The target is sterile alpha motif domain containing 13, a small protein of bony vertebrates. Its site is a surface of helices and connecting loops that mixes charged, polar and hydrophobic side chains, and the binder is a nanobody.

Target sequence: MLTVDMENKENGSLDVKNSVENGRPPDPADWAVTDVVNYFRTAGFEEQANAFQEQEIDGKSLLLMTRNDVLTGLSLKLGPALKIYEYHVKPLQTQHLKNNSL

Starting nanobody: EVQLVESGGGLVQPGGSLRLSCAASGFTSSPSAMAWYRQAPGKGRELVAGIDRDGYTLYADSVKGRFTISRDNAKNTLYLQMNSLRPEDTAVYYCAALGRSRSSDKLRLHWGQGTLVTVSS

All structures and binding outcomes described here are computed, and none has been measured in an experiment. Numbering runs sequentially along each chain and follows no antibody scheme.

In the starting model, the nanobody's CDR3 lies along target E54 to E56 and K60 to M65, while CDR1 meets target L64 and D69. CDR2 touches target L97, and the framework reaches target K60 and the helix from H96 to S101. Each round makes one or more swaps in the parent sequence, meaning the best design so far, and is compared with it.

Round 1 makes A35S+L107P. Binder A35 in CDR1 rests on target L64, and L107 in CDR3 touches target D69 while its backbone hydrogen bonds to target Q55. Predicted affinity falls sharply, and no reliable pose emerges. Proline may distort the loop backbone and serine may suit a leucine neighbor poorly, but the two effects cannot be separated.

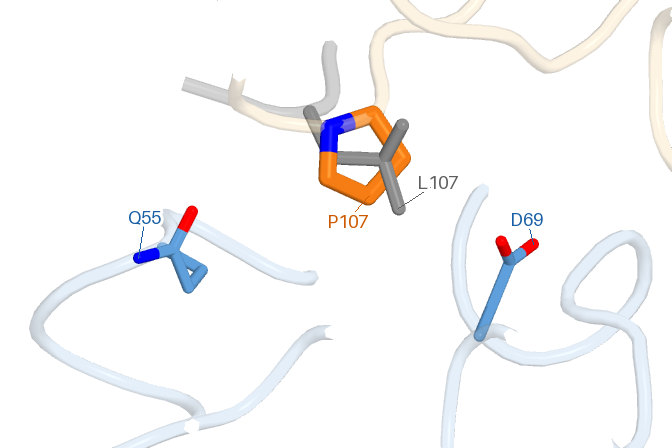
Binder L107P is shown near target Q55 and D69, with the old side chain gray, the new one orange and target residues blue. Throughout, dashed lines are the polar contacts of just the one model drawn; the text goes by what most predictions agree on, which may be fewer bonds.

Round 2 tries S32N in CDR1, where the serine hydrogen bonds to target D69. Predicted affinity is about the same, and the parent sequence stays. The asparagine bonds to both target T66 and D69. Elsewhere, binder R100 gains a bond to the target G73 backbone and binder R45 leaves target K60, so the added hydrogen bonds bring no net benefit.

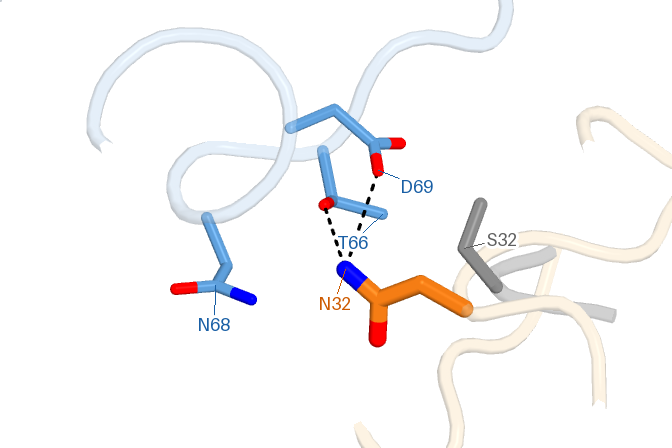
Binder S32N is shown with target T66, N68 and D69.

In round 3, L107D replaces the binder leucine that lies against target D69 and bonds through its backbone to target Q55. The variant is predicted to bind far worse and cannot be placed with confidence. A likely reason is repulsion, since the swap puts a carboxylate beside target D69 in an already acidic region.

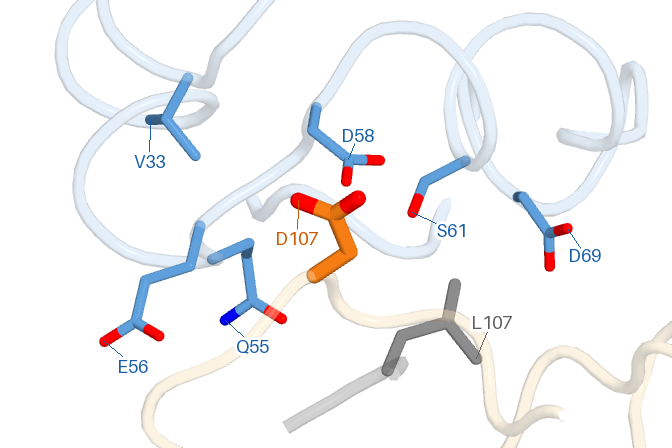
Binder L107D is laid onto the earlier pose, near target Q55, E56, D58 and D69.

Round 4 makes K106P in CDR3, where the lysine forms a salt bridge with target E56 and bonds to the target E54 backbone. Predicted binding hardly moves, and the swap is not kept. Proline lies against target Q55 and E56. Binder R100 and L107 gain contacts with target Q55, binder L109 takes over from L98 on target L64, and binder R45 leaves target K60. The new contacts may offset the lost charge pair.

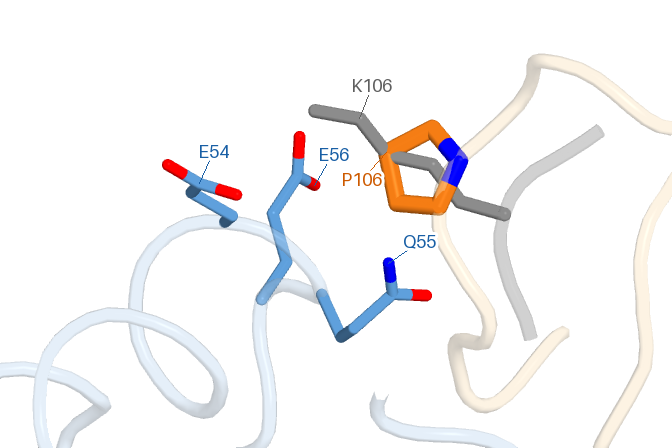
Binder K106P is shown with target E54, Q55 and E56.

Round 5 tests L109S, at a CDR3 leucine that sits against target K60 and S61. The swap is predicted to stabilize the complex and enters the parent sequence. The serine hydrogen bonds to target S61, which suggests that a small hydroxyl group suits this polar spot better than a bulky hydrocarbon.

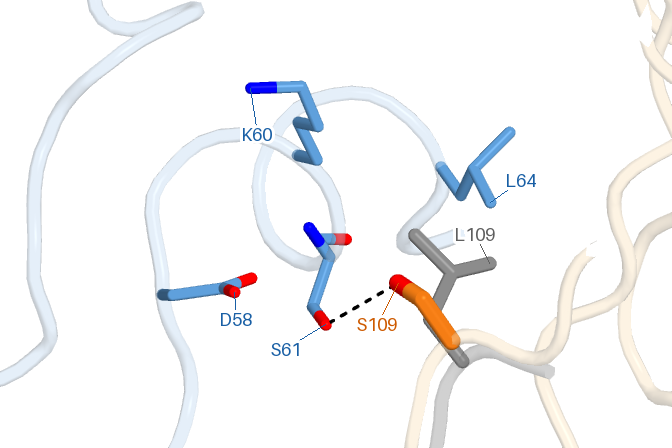
Binder L109S is shown with target D58, K60, S61 and L64.

Round 6 makes L58R in CDR2, where the leucine contacts target L97. Predicted affinity rises, and the swap is carried forward alongside L109S. The arginine hydrogen bonds to target Q93, probably because its long side chain can deliver a polar tip beyond the nearby hydrophobic residues.

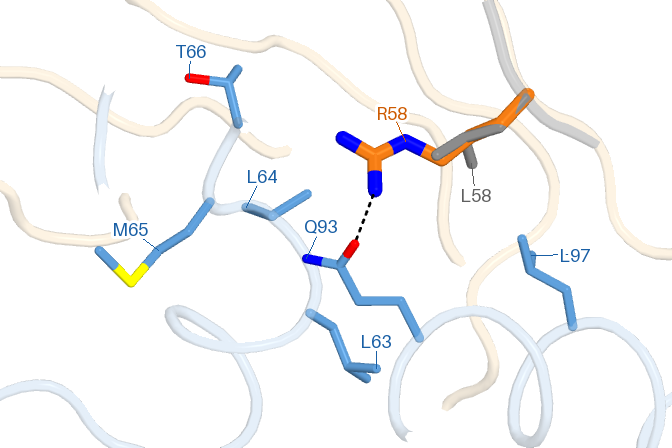
Binder L58R is shown with target L63 to T66, Q93 and L97.

Round 7 combines R58T+R108I. Binder R58 bonds to target Q93, and R108 in CDR3 forms a salt bridge with target E56. The pair is predicted to bind worse. Threonine only grazes target L97, and isoleucine touches target E56 without matching its charge. Either lost polar interaction could be responsible.

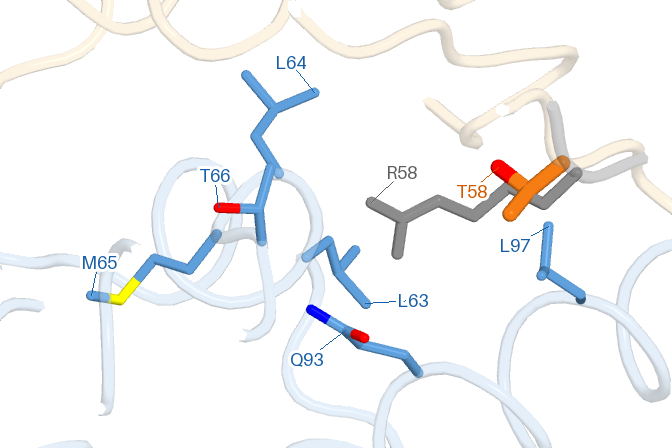
Binder R58T is shown with target L64, Q93 and L97.

In round 8, R58D alone replaces the binder arginine that bonds to target Q93. This swap is predicted to destabilize the complex. The aspartate lies against target L97 and makes no bond to Q93. It is probably too short to reach, and a carboxylate is a poor partner for leucine.

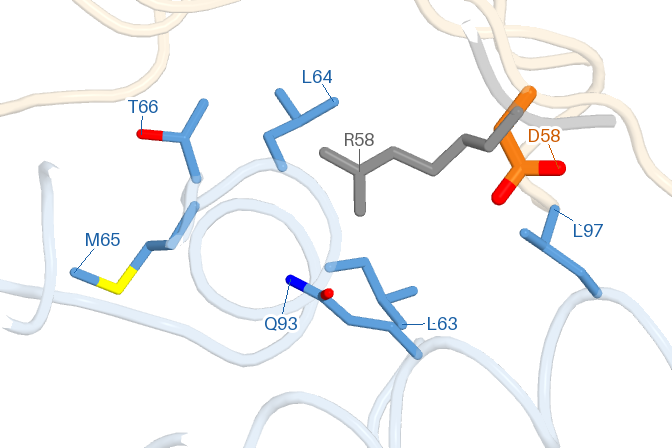
Binder R58D is shown with target L64, Q93 and L97.

Round 9 makes L107G+S109R in CDR3, where L107 contacts target Q55 and D69, and S109 sits against target S61 and bonds to it. Predicted affinity falls steeply, leaving no dependable pose. Glycine may loosen the loop, and arginine may be crowded or repelled near target K60, though neither swap is tested alone.

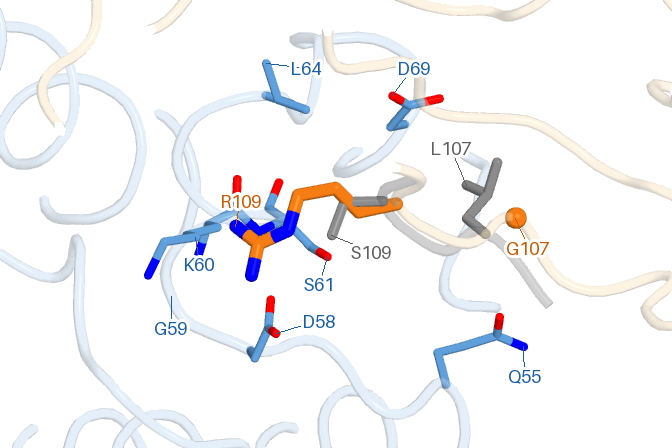
Binder L107G+S109R is laid onto the earlier pose, near target Q55, K60, S61 and D69.

Round 10 tries L98V, at a CDR3 leucine touching target S61, L64 and M65. The variant is predicted to bind about as well as the parent sequence, which is retained. Valine reaches only L64 of the three, but binder A35, Y37 and L107 gain packing against target L64, K60 and Q55, respectively. These adjustments may compensate for the shorter side chain.

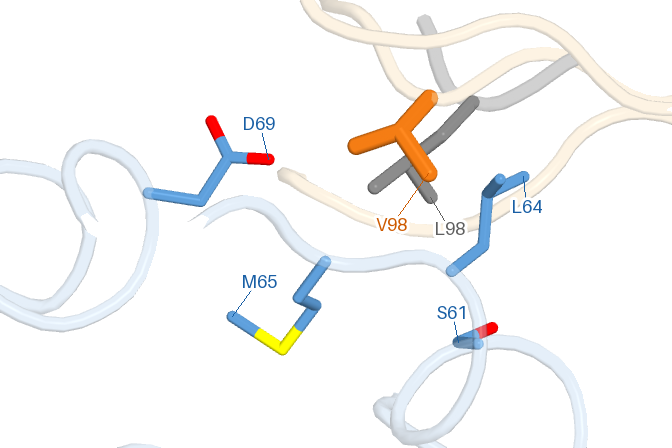
Binder L98V is shown with target S61, L64, M65 and D69.

Round 11 makes Y59W in CDR2, where the tyrosine only brushes target L97. Predicted affinity is essentially unchanged, and the swap is set aside. Tryptophan makes the same marginal contact, while binder E46 loses its contact with target N100. The position seems too peripheral for a larger ring to help.

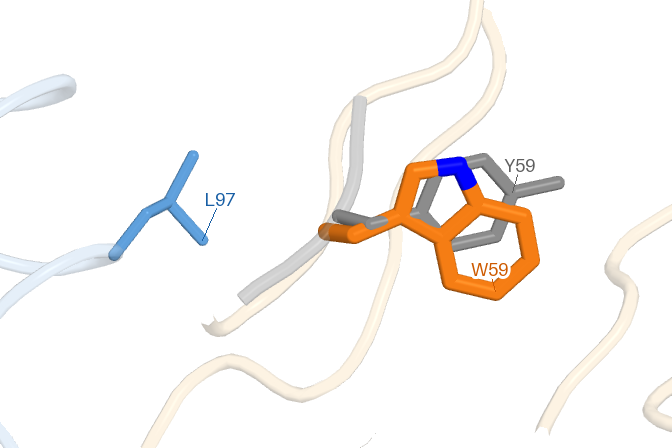
Binder Y59W is shown beside target L97.

Round 12 pairs R58Y+Y59M, replacing the binder arginine bonded to target Q93 and the tyrosine that skims target L97. The variant is predicted to bind worse. The new tyrosine rests on target L97 without bonding to Q93, and methionine scarcely reaches L97. Losing arginine is the likelier cause, given how little contact position 59 makes, but the pair does not isolate it.

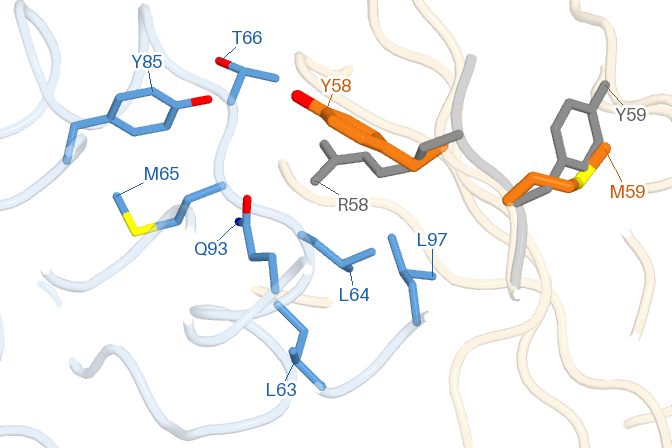
Binder R58Y+Y59M is shown with target L64, Y85, Q93 and L97.

In round 13, S32T alters the CDR1 serine that hydrogen bonds to target D69. Predicted affinity holds level, and serine stays in the parent sequence. Threonine keeps the bond and adds packing against the same aspartate, so its extra methyl group appears to be tolerated without adding much.

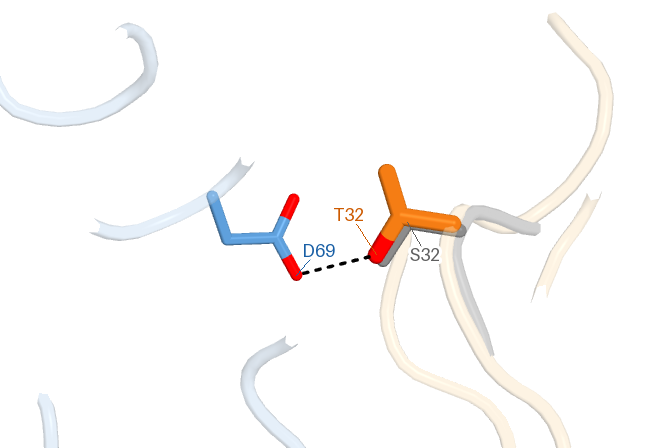
Binder S32T is shown beside target D69.

Round 14 makes A33K+S109T. Binder A33 in CDR1 is only just in contact with target L64 and T66, and binder S109 touches and bonds to target S61. Together the swaps are predicted to stabilize the complex, and both are carried forward. Lysine packs against target L64 and T66, while threonine preserves the bond to S61. The lysine's long aliphatic stem may fill space that alanine leaves open, although the gain cannot be assigned to either swap.

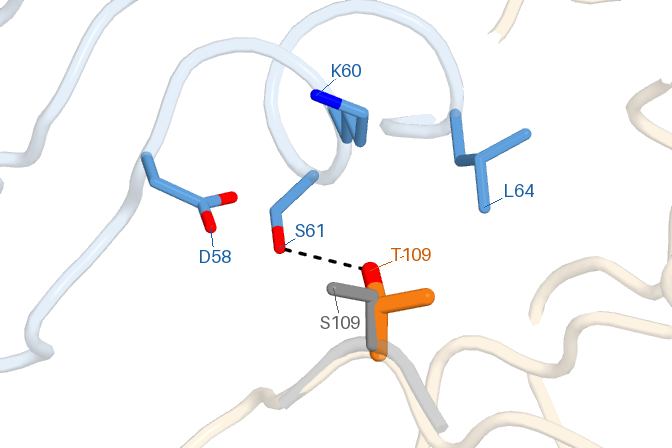
Binder S109T is shown with target D58, K60, S61 and L64.

Round 15 tests K106N. In the current parent sequence, this lysine bonds to the target E54 backbone and lies against target E56. The variant is predicted to bind far worse, with no trustworthy pose. Loss of charge alone is an unlikely explanation, because proline is tolerated here in an earlier parent. Asparagine may offer neither lysine's reach nor proline's rigidity, but there are no contacts to confirm this.

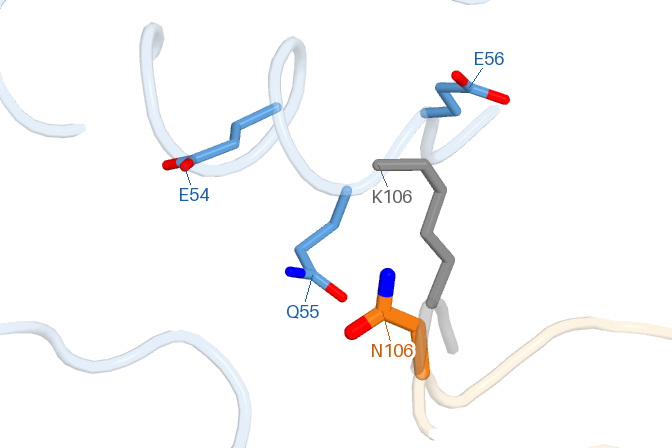
Binder K106N is laid onto the earlier pose, near target E54, Q55 and E56.

Round 16 combines A35P+L98D. Binder A35 lightly touches target L64, and binder L98 rests on target L64 and M65. The swaps are predicted to destabilize the complex severely, and the binding pose becomes uncertain. Aspartate would bring charge onto a hydrophobic patch, and proline could disturb the nanobody's strand. Either or both may account for the loss.

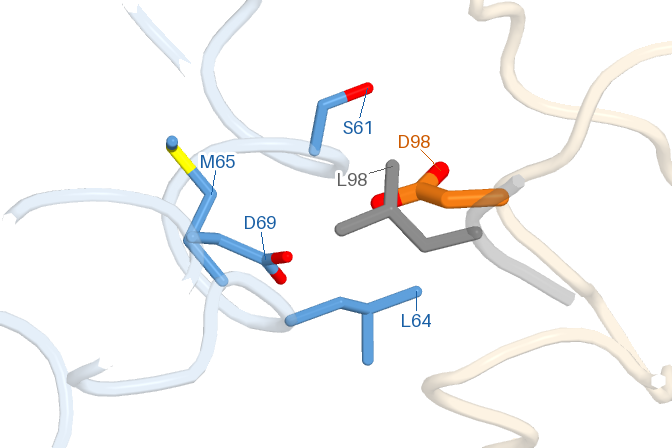
Binder L98D is laid onto the earlier pose, near target S61, L64, M65 and D69.

Round 17 makes R58S+T109S. Binder R58 now lies against target L97, and binder T109 bonds to target S61. Predicted affinity falls, so the parent sequence stands. Binder S58 hardly reaches target L97, S109 keeps the bond to target S61, and binder E88 gains a contact with target L102. Reduced packing at position 58 is a plausible cause, though the return to serine at 109 may contribute.

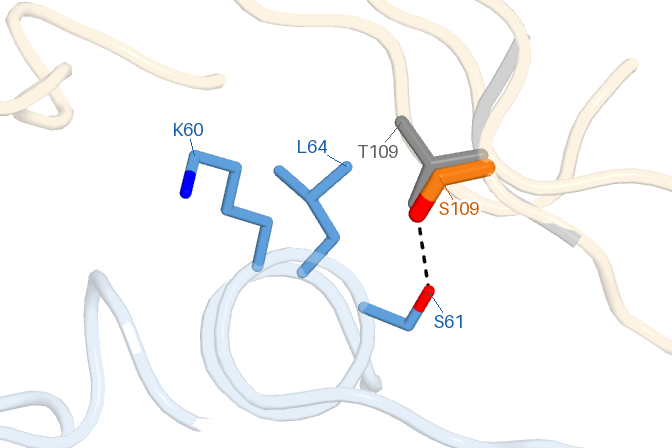
Binder T109S is shown with target K60, S61 and L64.

The best design of the series is the one from round 14. It differs from the start by A33K+L58R+L109T and is predicted to bind far better, with a confidently modelled interface.

Final nanobody: EVQLVESGGGLVQPGGSLRLSCAASGFTSSPSKMAWYRQAPGKGRELVAGIDRDGYTRYADSVKGRFTISRDNAKNTLYLQMNSLRPEDTAVYYCAALGRSRSSDKLRTHWGQGTLVTVSS

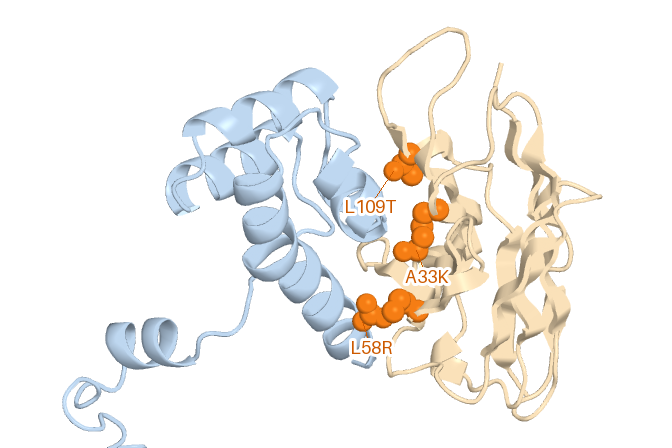
The whole final complex is shown with the target pale blue, the binder pale orange and the side chains of A33K+L58R+L109T as orange spheres.

Against this target, the predictions favor a CDR3 that matches a mixed surface. Binder position 98 suits a hydrophobic side chain, leucine or valine, against target L64, and position 109 suits threonine or serine bonded to target S61. The best design also keeps L107 against target Q55 and D69, with K106 and R108 facing target E54 and E56, although proline is tolerated at 106 in the starting background.

Outside CDR3, the predictions favor arginine at binder position 58. It bonds to target Q93 in some models and packs against L97 in the final one, so its advantage may lie in combining reach with a polar tip. Lysine at 33, against target L64 and T66, is favored in combination with T109. Position 32 accepts serine, threonine or asparagine as a partner for target D69. Framework residues Y37, R45 and W111 meet target K60, and E46, L47, D61 and S62 meet the target helix from H96 to S101, but none of these is varied.

The predictions argue most directly against aspartate at binder positions 107 or 58 and asparagine at 106. They also disfavor proline or glycine at 107, serine or proline at 35, aspartate at 98, isoleucine at 108 and arginine at 109, with less certainty because each appears only alongside another swap.